Researcher: The target is a bacterial HicA family toxin from a type II toxin-antitoxin system. Its site spans a helix and neighbouring strands and loops.

Target sequence: MKREKLLAKARNNPKGLRFADLCKLAEDYGFRFRRQEGSHRIFRRDGVPRRLNFQPGRNGMAKEYQVHQLLELIDEYGEEG

Starting minibinder, 86 residues: MLSRRERLMRRIRRAVRRVARRFDQNSPAARRVVRAFFDELERIERNYDDFFGGDDDEFGLNEEDFEQIVQFLADKLERLLRRANQ

In silico complex, binder last:
Amino acid sequence: MKREKLLAKARNNPKGLRFADLCKLAEDYGFRFRRQEGSHRIFRRDGVPRRLNFQPGRNGMAKEYQVHQLLELIDEYGEEG
Amino acid sequence: MLSRRERLMRRIRRAVRRVARRFDQNSPAARRVVRAFFDELERIERNYDDFFGGDDDEFGLNEEDFEQIVQFLADKLERLLRRANQ
């Protein structure tokens, strides 16, 4: 799925996003996987001072608040990563 | 005593109230933003498991997660209030 369609999917239905899609969306917009700390996956993007700290929800779904965290960083720091 | 759900929601509301108190409570725009935000928190609490993950999730929230969530929501209200105040 192209990154623009994935972004629209996350914006339109943040509680319907799978965890793998959340991670892919982060990478599509310049957040690079750095390490796994237990169940948490840590992502960072050059020029963005906050890191992303993702943990899977139930049944392979993304936790909705983490989708919102990513979307707000994309909105604040732009789509060029 | 308090469940993880109750502890998290109490911490969120406390932090959000602290942000709200720093803005002019006589401003109709600010009051509208605060009211809408607390209404959203009530909706979030009704859908707690979907929003934060369930208390019985294998990958439950740790203390760092609590701190990040509380800060995320408090910061969100602050940004909304700054926009409303010009």
């Amino acid at each position: 799925m192209k990154r623009e369609k994935l972004l629209a999917k996350a914006r339109n239905n943040p509680k319907g996003l799978r965890f793998a899609d959340l991670c892919k969306l982060a990478e599509d917009y310049g957040f690079r996987f750095r390490r796994q700390e237990g169940s948490h996956r840590i992502f960072r993007r050059d020029g963005v001072p906050r890191r992303l700290n993702f943990q899977p929800g139930r049944n392979g779904m993304a936790k909705e608040y983490q989708v919102h965290q990513l979307l707000e960083l994309i909105d604040e720091y732009g789509e060029e990563g | 005593m308090l469940s993880r759900r109750e502890r998290l929601m109490r911490r969120i509301r406390r932090a959000v109230r602290r942000v709200a108190r720093r803005f002019d409570q006589n401003s109709p725009a600010a009051r509208r933003v605060v009211r809408a935000f607390f209404d959203e928190l009530e909706r979030i609490e009704r859908n707690y498991d979907d929003f934060f993950g369930g208390d019985d999730d294998e990958f439950g929230l740790n203390e760092e997660d609590f701190e990040q969530i509380v800060q995320f929501l408090a910061d969100k209200l602050e940004r909304l209030l700054r926009r409303a105040n010009q």

Modeller: Every structure and binding outcome here comes from computation, not experiment. Initially, binder Phe51, Phe52, Leu61 and Ile69 gather around target Tyr65. Residues are the binder's unless I call them the target's. Each variant builds on the incumbent, the best design so far, and its changes carry forward only if it takes over.

Researcher: True or false: Leu61 to Pro, Gln68 to Asp and Gln71 to Glu would favor binding.

Modeller: True, by prediction, and this becomes the incumbent. Loop residue 61 leaves target Tyr65 and grazes target Lys63. In helix 3, residue 68 loses its hydrogen bond to target Asn53, while 71 still has no steady partner. These contacts don't explain the gain.

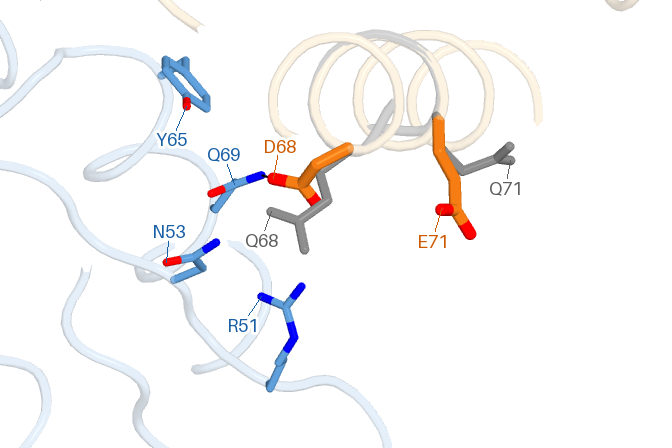
Gln68 to Asp and Gln71 to Glu, with old side chains gray, new ones orange, and target Arg51, Asn53, Tyr65 and Gln69 blue. Dashes in these pictures mark polar contacts in a single prediction; a bond that most other predictions lack is treated as absent in the text.

Researcher: What happens with Asp50 to Ser and Asp75 to Phe?

Modeller: Predicted binding improves, and both changes stay. Ser50 remains marginal in helix 2. In helix 3, Phe75 lies against target Glu72 and Glu76, where aspartate made no lasting contact. Added packing and less charge repulsion may both help.

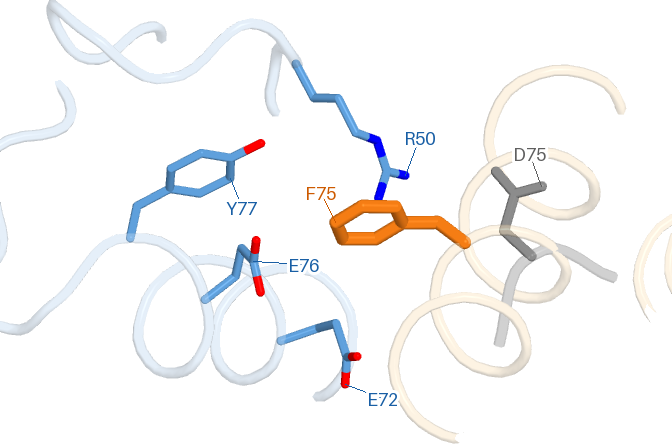
Asp75 to Phe, with target Arg50, Glu72, Glu76 and Tyr77.

Researcher: Would Phe59 to Met, Ile69 to Thr and Phe75 to Tyr strengthen binding?

Modeller: No, it is predicted to weaken greatly. Met59 preserves its loop contacts, but the smaller, polar Thr69 only brushes target Tyr65. Tyr75 shifts from target Glu72 to target Arg50, and Asp56 loses its salt bridge to target Arg58. Any of these could contribute.

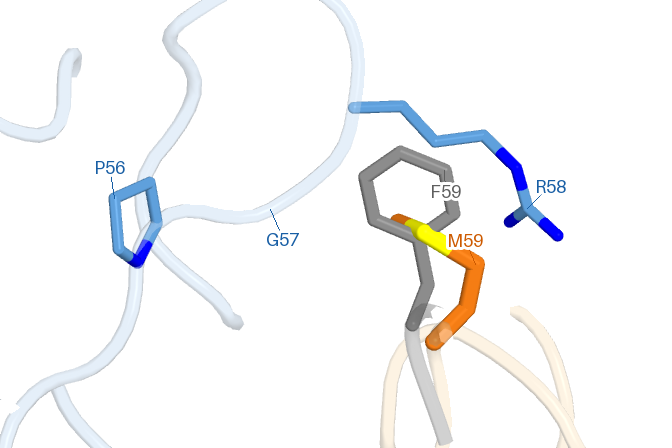
Phe59 to Met, with target Pro56, Gly57 and Arg58.

Researcher: Do Ile69 to Met and Arg79 to Phe leave binding unchanged?

Modeller: No, modelled binding drops sharply. Met69 still meets target Tyr65, but Phe79 in helix 3 gives up arginine's salt bridges to target Glu72 and Glu76. A neutral ring probably suits that acidic patch poorly.

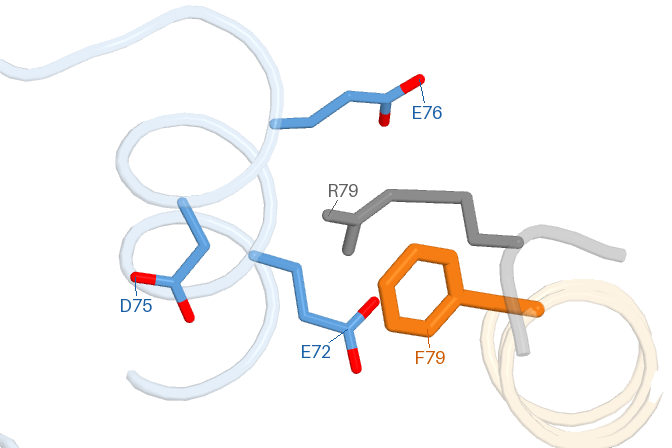
Arg79 to Phe, with target Glu72, Asp75 and Glu76.

Researcher: True or false: Ser27 to Thr, Phe51 to Tyr, Lys76 to Ala and Leu80 to Arg would favor binding.

Modeller: True in the predictions, making a new incumbent. Loop residue 27 stays off the interface, and Tyr51 keeps phenylalanine's contacts from helix 2. In helix 3, Ala76 still touches target Glu72, while the salt bridge passes to the previously idle position 80. No single change can claim the credit.

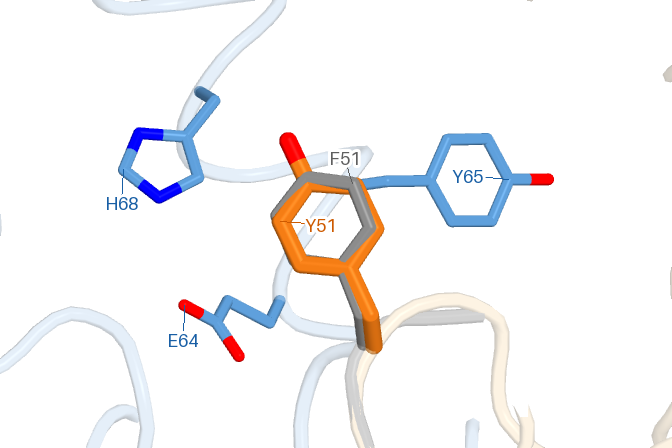
Phe51 to Tyr, with target Glu64, Tyr65 and His68.

Researcher: What happens with Phe52 to Asp, Glu64 to Ile and Arg82 to Glu?

Modeller: Predicted binding deteriorates severely, and no reliable complex emerges. In the incumbent, Phe52 in helix 2 rests on target Tyr65, while Glu64 and Arg82 in helix 3 pair with target Arg51 and Glu76 respectively. Glu82 might repel its former partner.

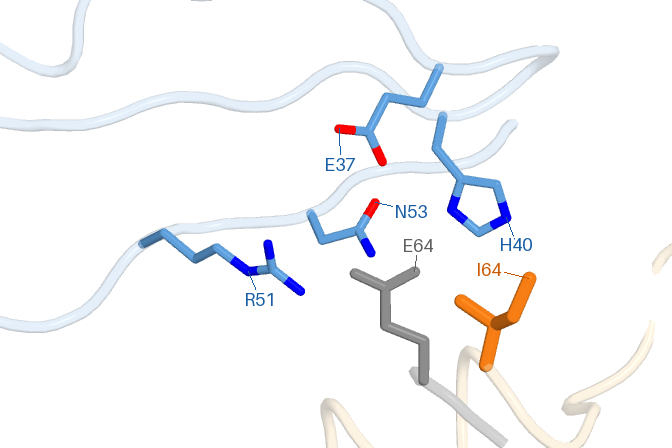
Glu64 to Ile, with target Glu37, His40, Arg51 and Asn53.

Researcher: Would Phe52 to Trp, Ile69 to Val and Arg80 to Lys strengthen binding?

Modeller: No, it is expected to weaken greatly. Residues 52 and 69 both still contact target Tyr65, but Lys80 loses the salt bridge to target Glu72. Lysine's shorter reach or an altered hydrophobic fit may be responsible.

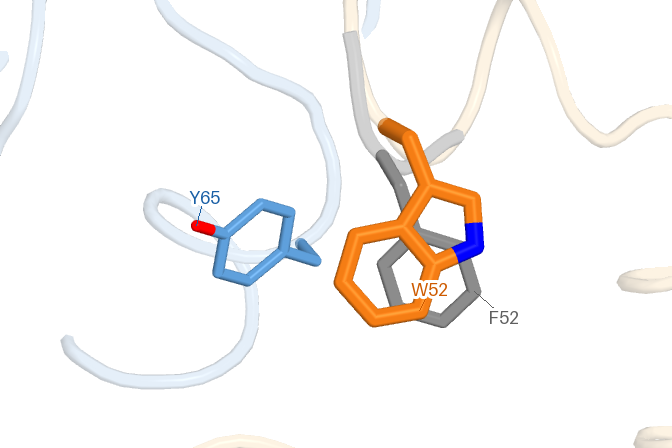
Phe52 to Trp, with target Tyr65.

Researcher: Do Asp56 to Ala, Asp68 to Glu and Phe72 to Met leave binding unchanged?

Modeller: No, computed binding falls steeply, and the binder cannot be placed reliably. The incumbent's Asp56 pairs with target Arg58, Asp68 now pairs with target Arg51, and Phe72 in helix 3 sits against target Arg50, Gln69 and Leu73. Removing both a charge and a ring plausibly loosens separate anchors.

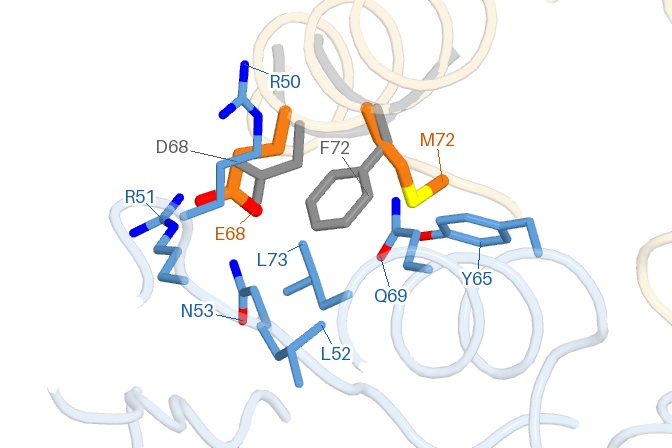
Phe72 to Met and Asp68 to Glu, laid onto the incumbent's pose, with target Arg50, Arg51, Gln69 and Leu73.

Researcher: True or false: Tyr51 to Phe, Asp68 to Glu and Phe75 to Glu would favor binding.

Modeller: False; they are predicted to disfavor it. Residues 51 and 68 keep their partners. Glu75 forms a salt bridge with target Arg50 but forfeits the ring's packing across target Arg50, Glu72, Leu73 and Glu76, suggesting that coverage matters more here than a charge pair.

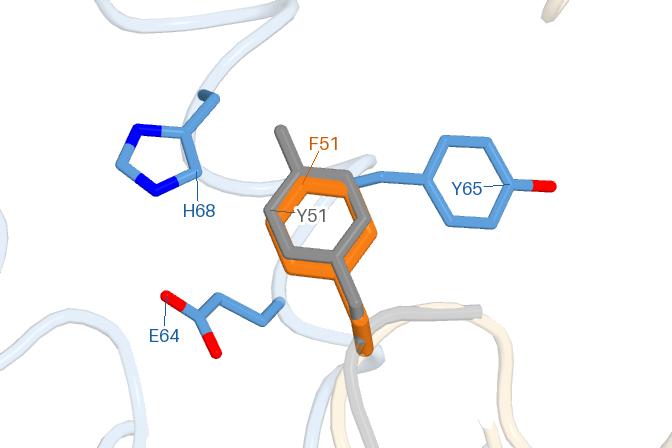
Tyr51 to Phe, with target Glu64, Tyr65 and His68.

Researcher: What happens with Asp65 to Tyr, Ile69 to Phe and Phe72 to Trp?

Modeller: Modelled binding deteriorates. Along helix 3, residue 65 switches its hydrogen bond from target His40 to target Glu37, Phe69 stays on target Tyr65, and Trp72 trades target Arg50 for target Leu52. Elsewhere, Tyr51 leaves target His68 and Asp56 loses its salt bridge, so the extra bulk may shift the binder.

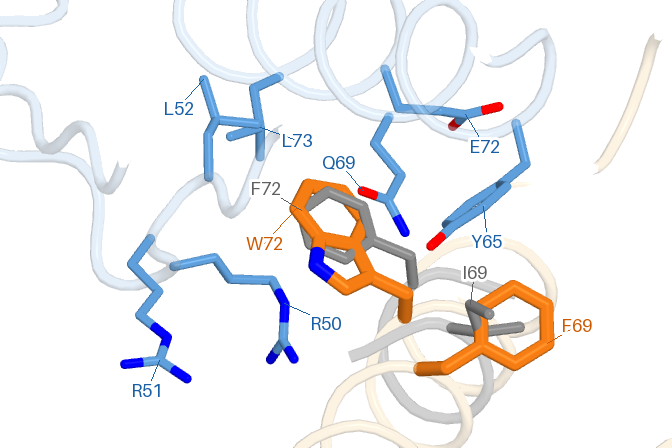
Phe72 to Trp and Ile69 to Phe, with target Leu52, Tyr65, Gln69 and Leu73.

Researcher: Would Tyr51 to His, Phe52 to Asp, Gly60 to Asp and Arg82 to Asn strengthen binding?

Modeller: No, it is predicted to be far weaker, with no dependable structure to inspect. Gly60 only skims the target from its loop, but Tyr51 and Phe52 cover target Tyr65, and Arg82 pairs with target Glu76. Both variants carrying Asp52 fare badly, hinting that charge is unwelcome there.

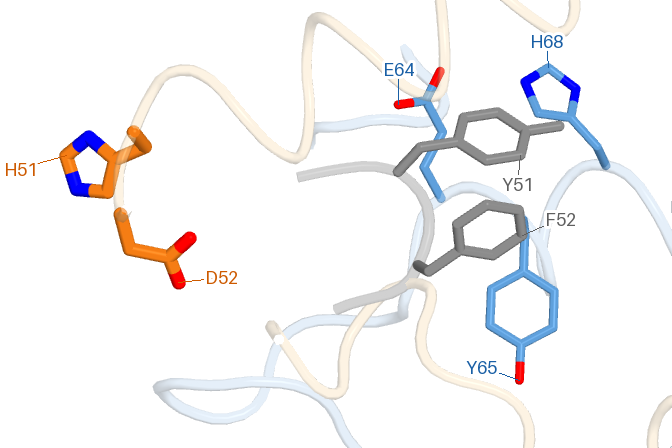
Tyr51 to His and Phe52 to Asp, laid onto the incumbent's pose, with target Glu64, Tyr65 and His68.

Researcher: Do Tyr51 to Ile and Phe72 to Asp leave binding unchanged?

Modeller: No, predicted binding goes far down. Ile51 holds target Tyr65 but lets go of target Glu64 and His68. Asp72 gains a salt bridge to target Arg50 and a hydrogen bond to target Gln69, yet leaves target Leu73. The polar gains apparently cannot replace the rings' broad surfaces.

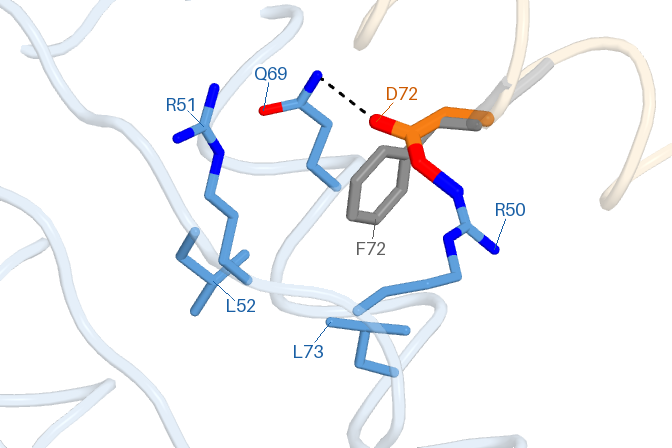
Phe72 to Asp, with target Arg50, Gln69 and Leu73.

Researcher: True or false: Ser50 to Asp, Tyr51 to Phe and Asp68 to Gln would favor binding.

Modeller: False; computed binding is about level, so the incumbent stays. Residue 50 remains peripheral, Phe51 matches tyrosine's contacts, and Gln68 replaces the salt bridge to target Arg51 with a hydrogen bond to its backbone. Neither that bridge nor the tyrosine hydroxyl seems essential.

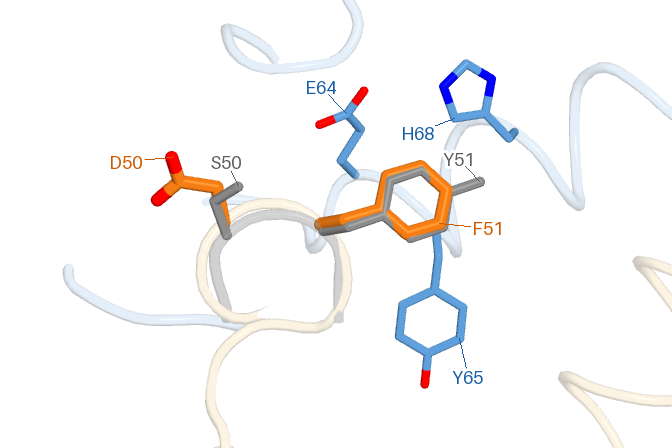
Tyr51 to Phe and Ser50 to Asp, with target Glu64, Tyr65 and His68.

Researcher: What happens with Asp65 to Ala, Arg79 to Lys and Arg82 to Lys?

Modeller: Binding is expected to deteriorate. Ala65 loses the hydrogen bond to target His40. Lys79 still pairs with target Glu72, but neither lysine keeps arginine's salt bridge to target Glu76. Arginine's broad, forked tip may span these acids better.

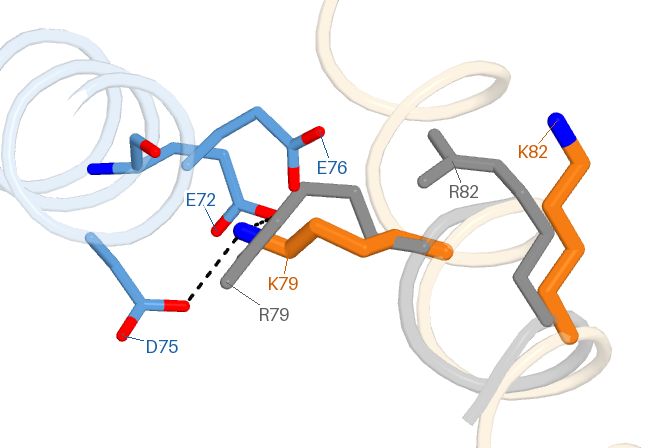
Arg79 to Lys and Arg82 to Lys, with target Glu72, Asp75 and Glu76.

Researcher: Would Asp56 to Met and Glu58 to Arg strengthen binding?

Modeller: No, modelled binding weakens substantially. Met56 cannot form the salt bridge to target Arg58, and residue 58 loses its faint contact with target Gln55. Glu64 also parts from target Arg51. This loop probably benefits from negative charge facing the target's arginine.

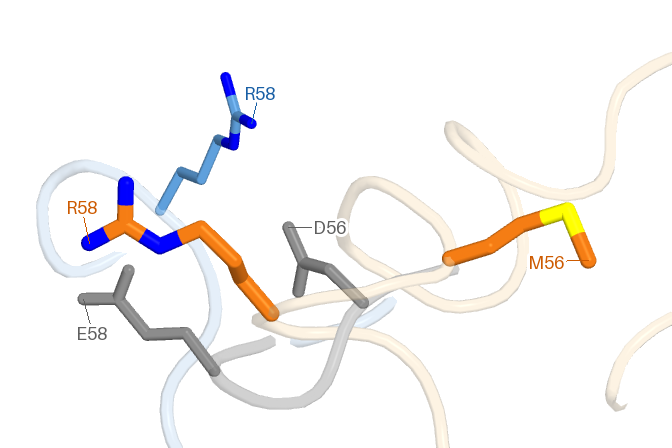
Asp56 to Met and Glu58 to Arg, with target Arg58.

Researcher: Do Asp68 to Arg, Phe75 to Tyr and Ala76 to Gly leave binding unchanged?

Modeller: No, predicted binding goes down. Charge reversal at 68 breaks the pairing with target Arg51. Tyr75 hydrogen-bonds to target Glu76 but covers less than phenylalanine. Gly76 loses touch with target Glu72 and may also loosen the helix.

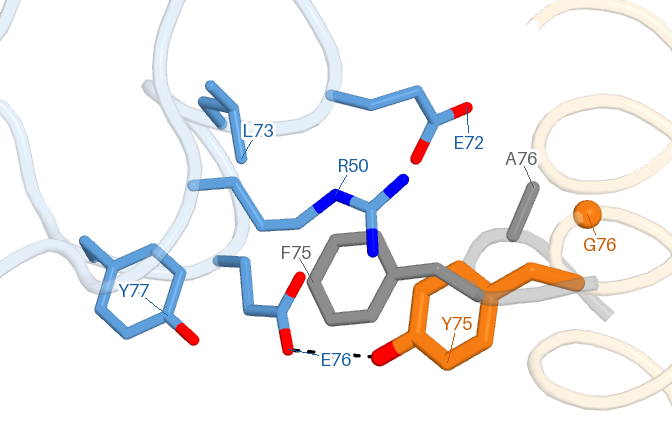
Phe75 to Tyr and Ala76 to Gly, with target Arg50, Glu72, Leu73 and Glu76.

Researcher: True or false: Glu42 to Asp, Glu58 to Lys and Glu64 to Gly would favor binding.

Modeller: False; expected binding hardly moves, and the incumbent stands. Residue 42 in helix 2 stays clear of the target, and 58 still grazes target Gln55. Gly64 removes both an attraction to target Arg51 and a repulsion from target Glu37, which may cancel. Tolerance of Lys58 also points toward Asp56 as the loop's more important acid.

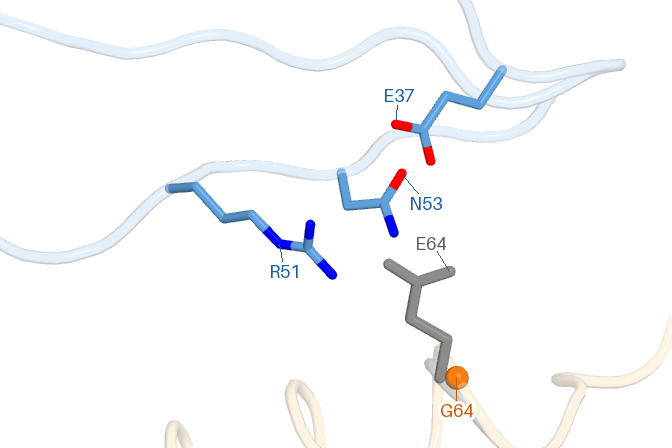
Glu64 to Gly, with target Glu37, Arg51 and Asn53.

Researcher: What happens with Phe52 to Ala, Asp68 to Glu and Arg79 to Ala?

Modeller: Computed binding deteriorates. Glu68 keeps the bridge to target Arg51 and adds a hydrogen bond to target Asn53. However, Ala52 scarcely reaches target Tyr65, and Ala79 surrenders arginine's salt bridges. A new pairing of Arg83 with target Glu76 seems insufficient to compensate.

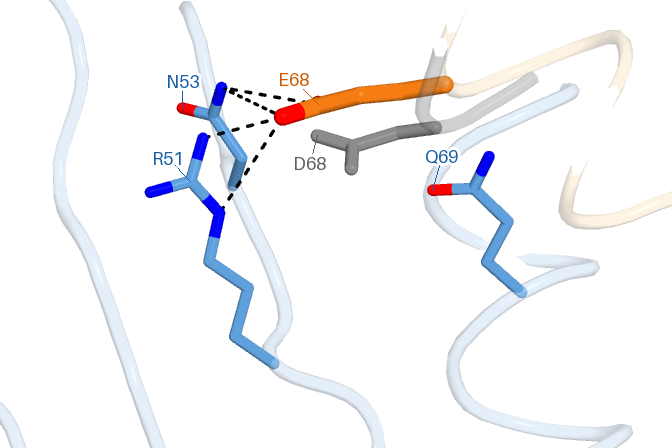
Asp68 to Glu, with target Arg51, Asn53 and Gln69.

Researcher: Which design is best overall?

Modeller: The fifth variant, which accumulates Thr27, Ser50, Tyr51, Pro61, Asp68, Glu71, Phe75, Ala76 and Arg80. It is predicted to bind far better than the start, with a confidently modelled interface.

Its sequence: MLSRRERLMRRIRRAVRRVARRFDQNTPAARRVVRAFFDELERIERNYDSYFGGDDDEFGPNEEDFEDIVEFLAFALERRLRRANQ

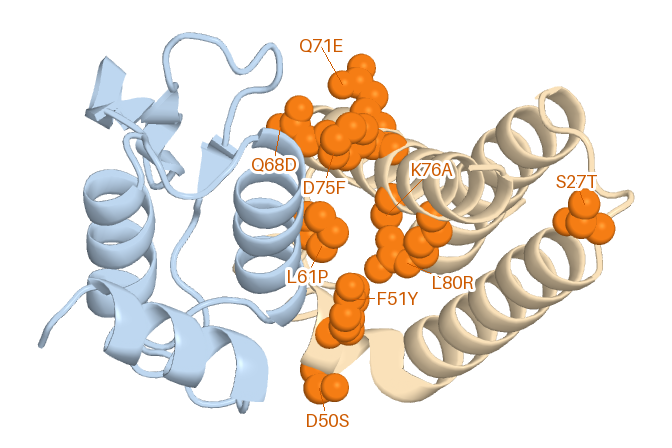
The final complex, with the target pale blue, the binder pale orange and side chains that differ from the start as orange spheres.

Researcher: What does this target want from a binder?

Modeller: The changes come in groups, so individual roles are inferences. The predictions favor a hydrophobic cluster around target Tyr65: Phe or Tyr at 51, Phe52 and Ile69. They also favor Phe72 and Phe75 across target Arg50 and Leu73. Around these, they favor arginines at 79, 80 and 82 facing target Glu72 and Glu76, Asp56 facing target Arg58, and Asp65 at target His40.

Positions 50 and 64 look more forgiving. The predictions argue against exchanging the rings for small or charged residues, enlarging several central side chains together, or assuming that lysine can stand in for arginine.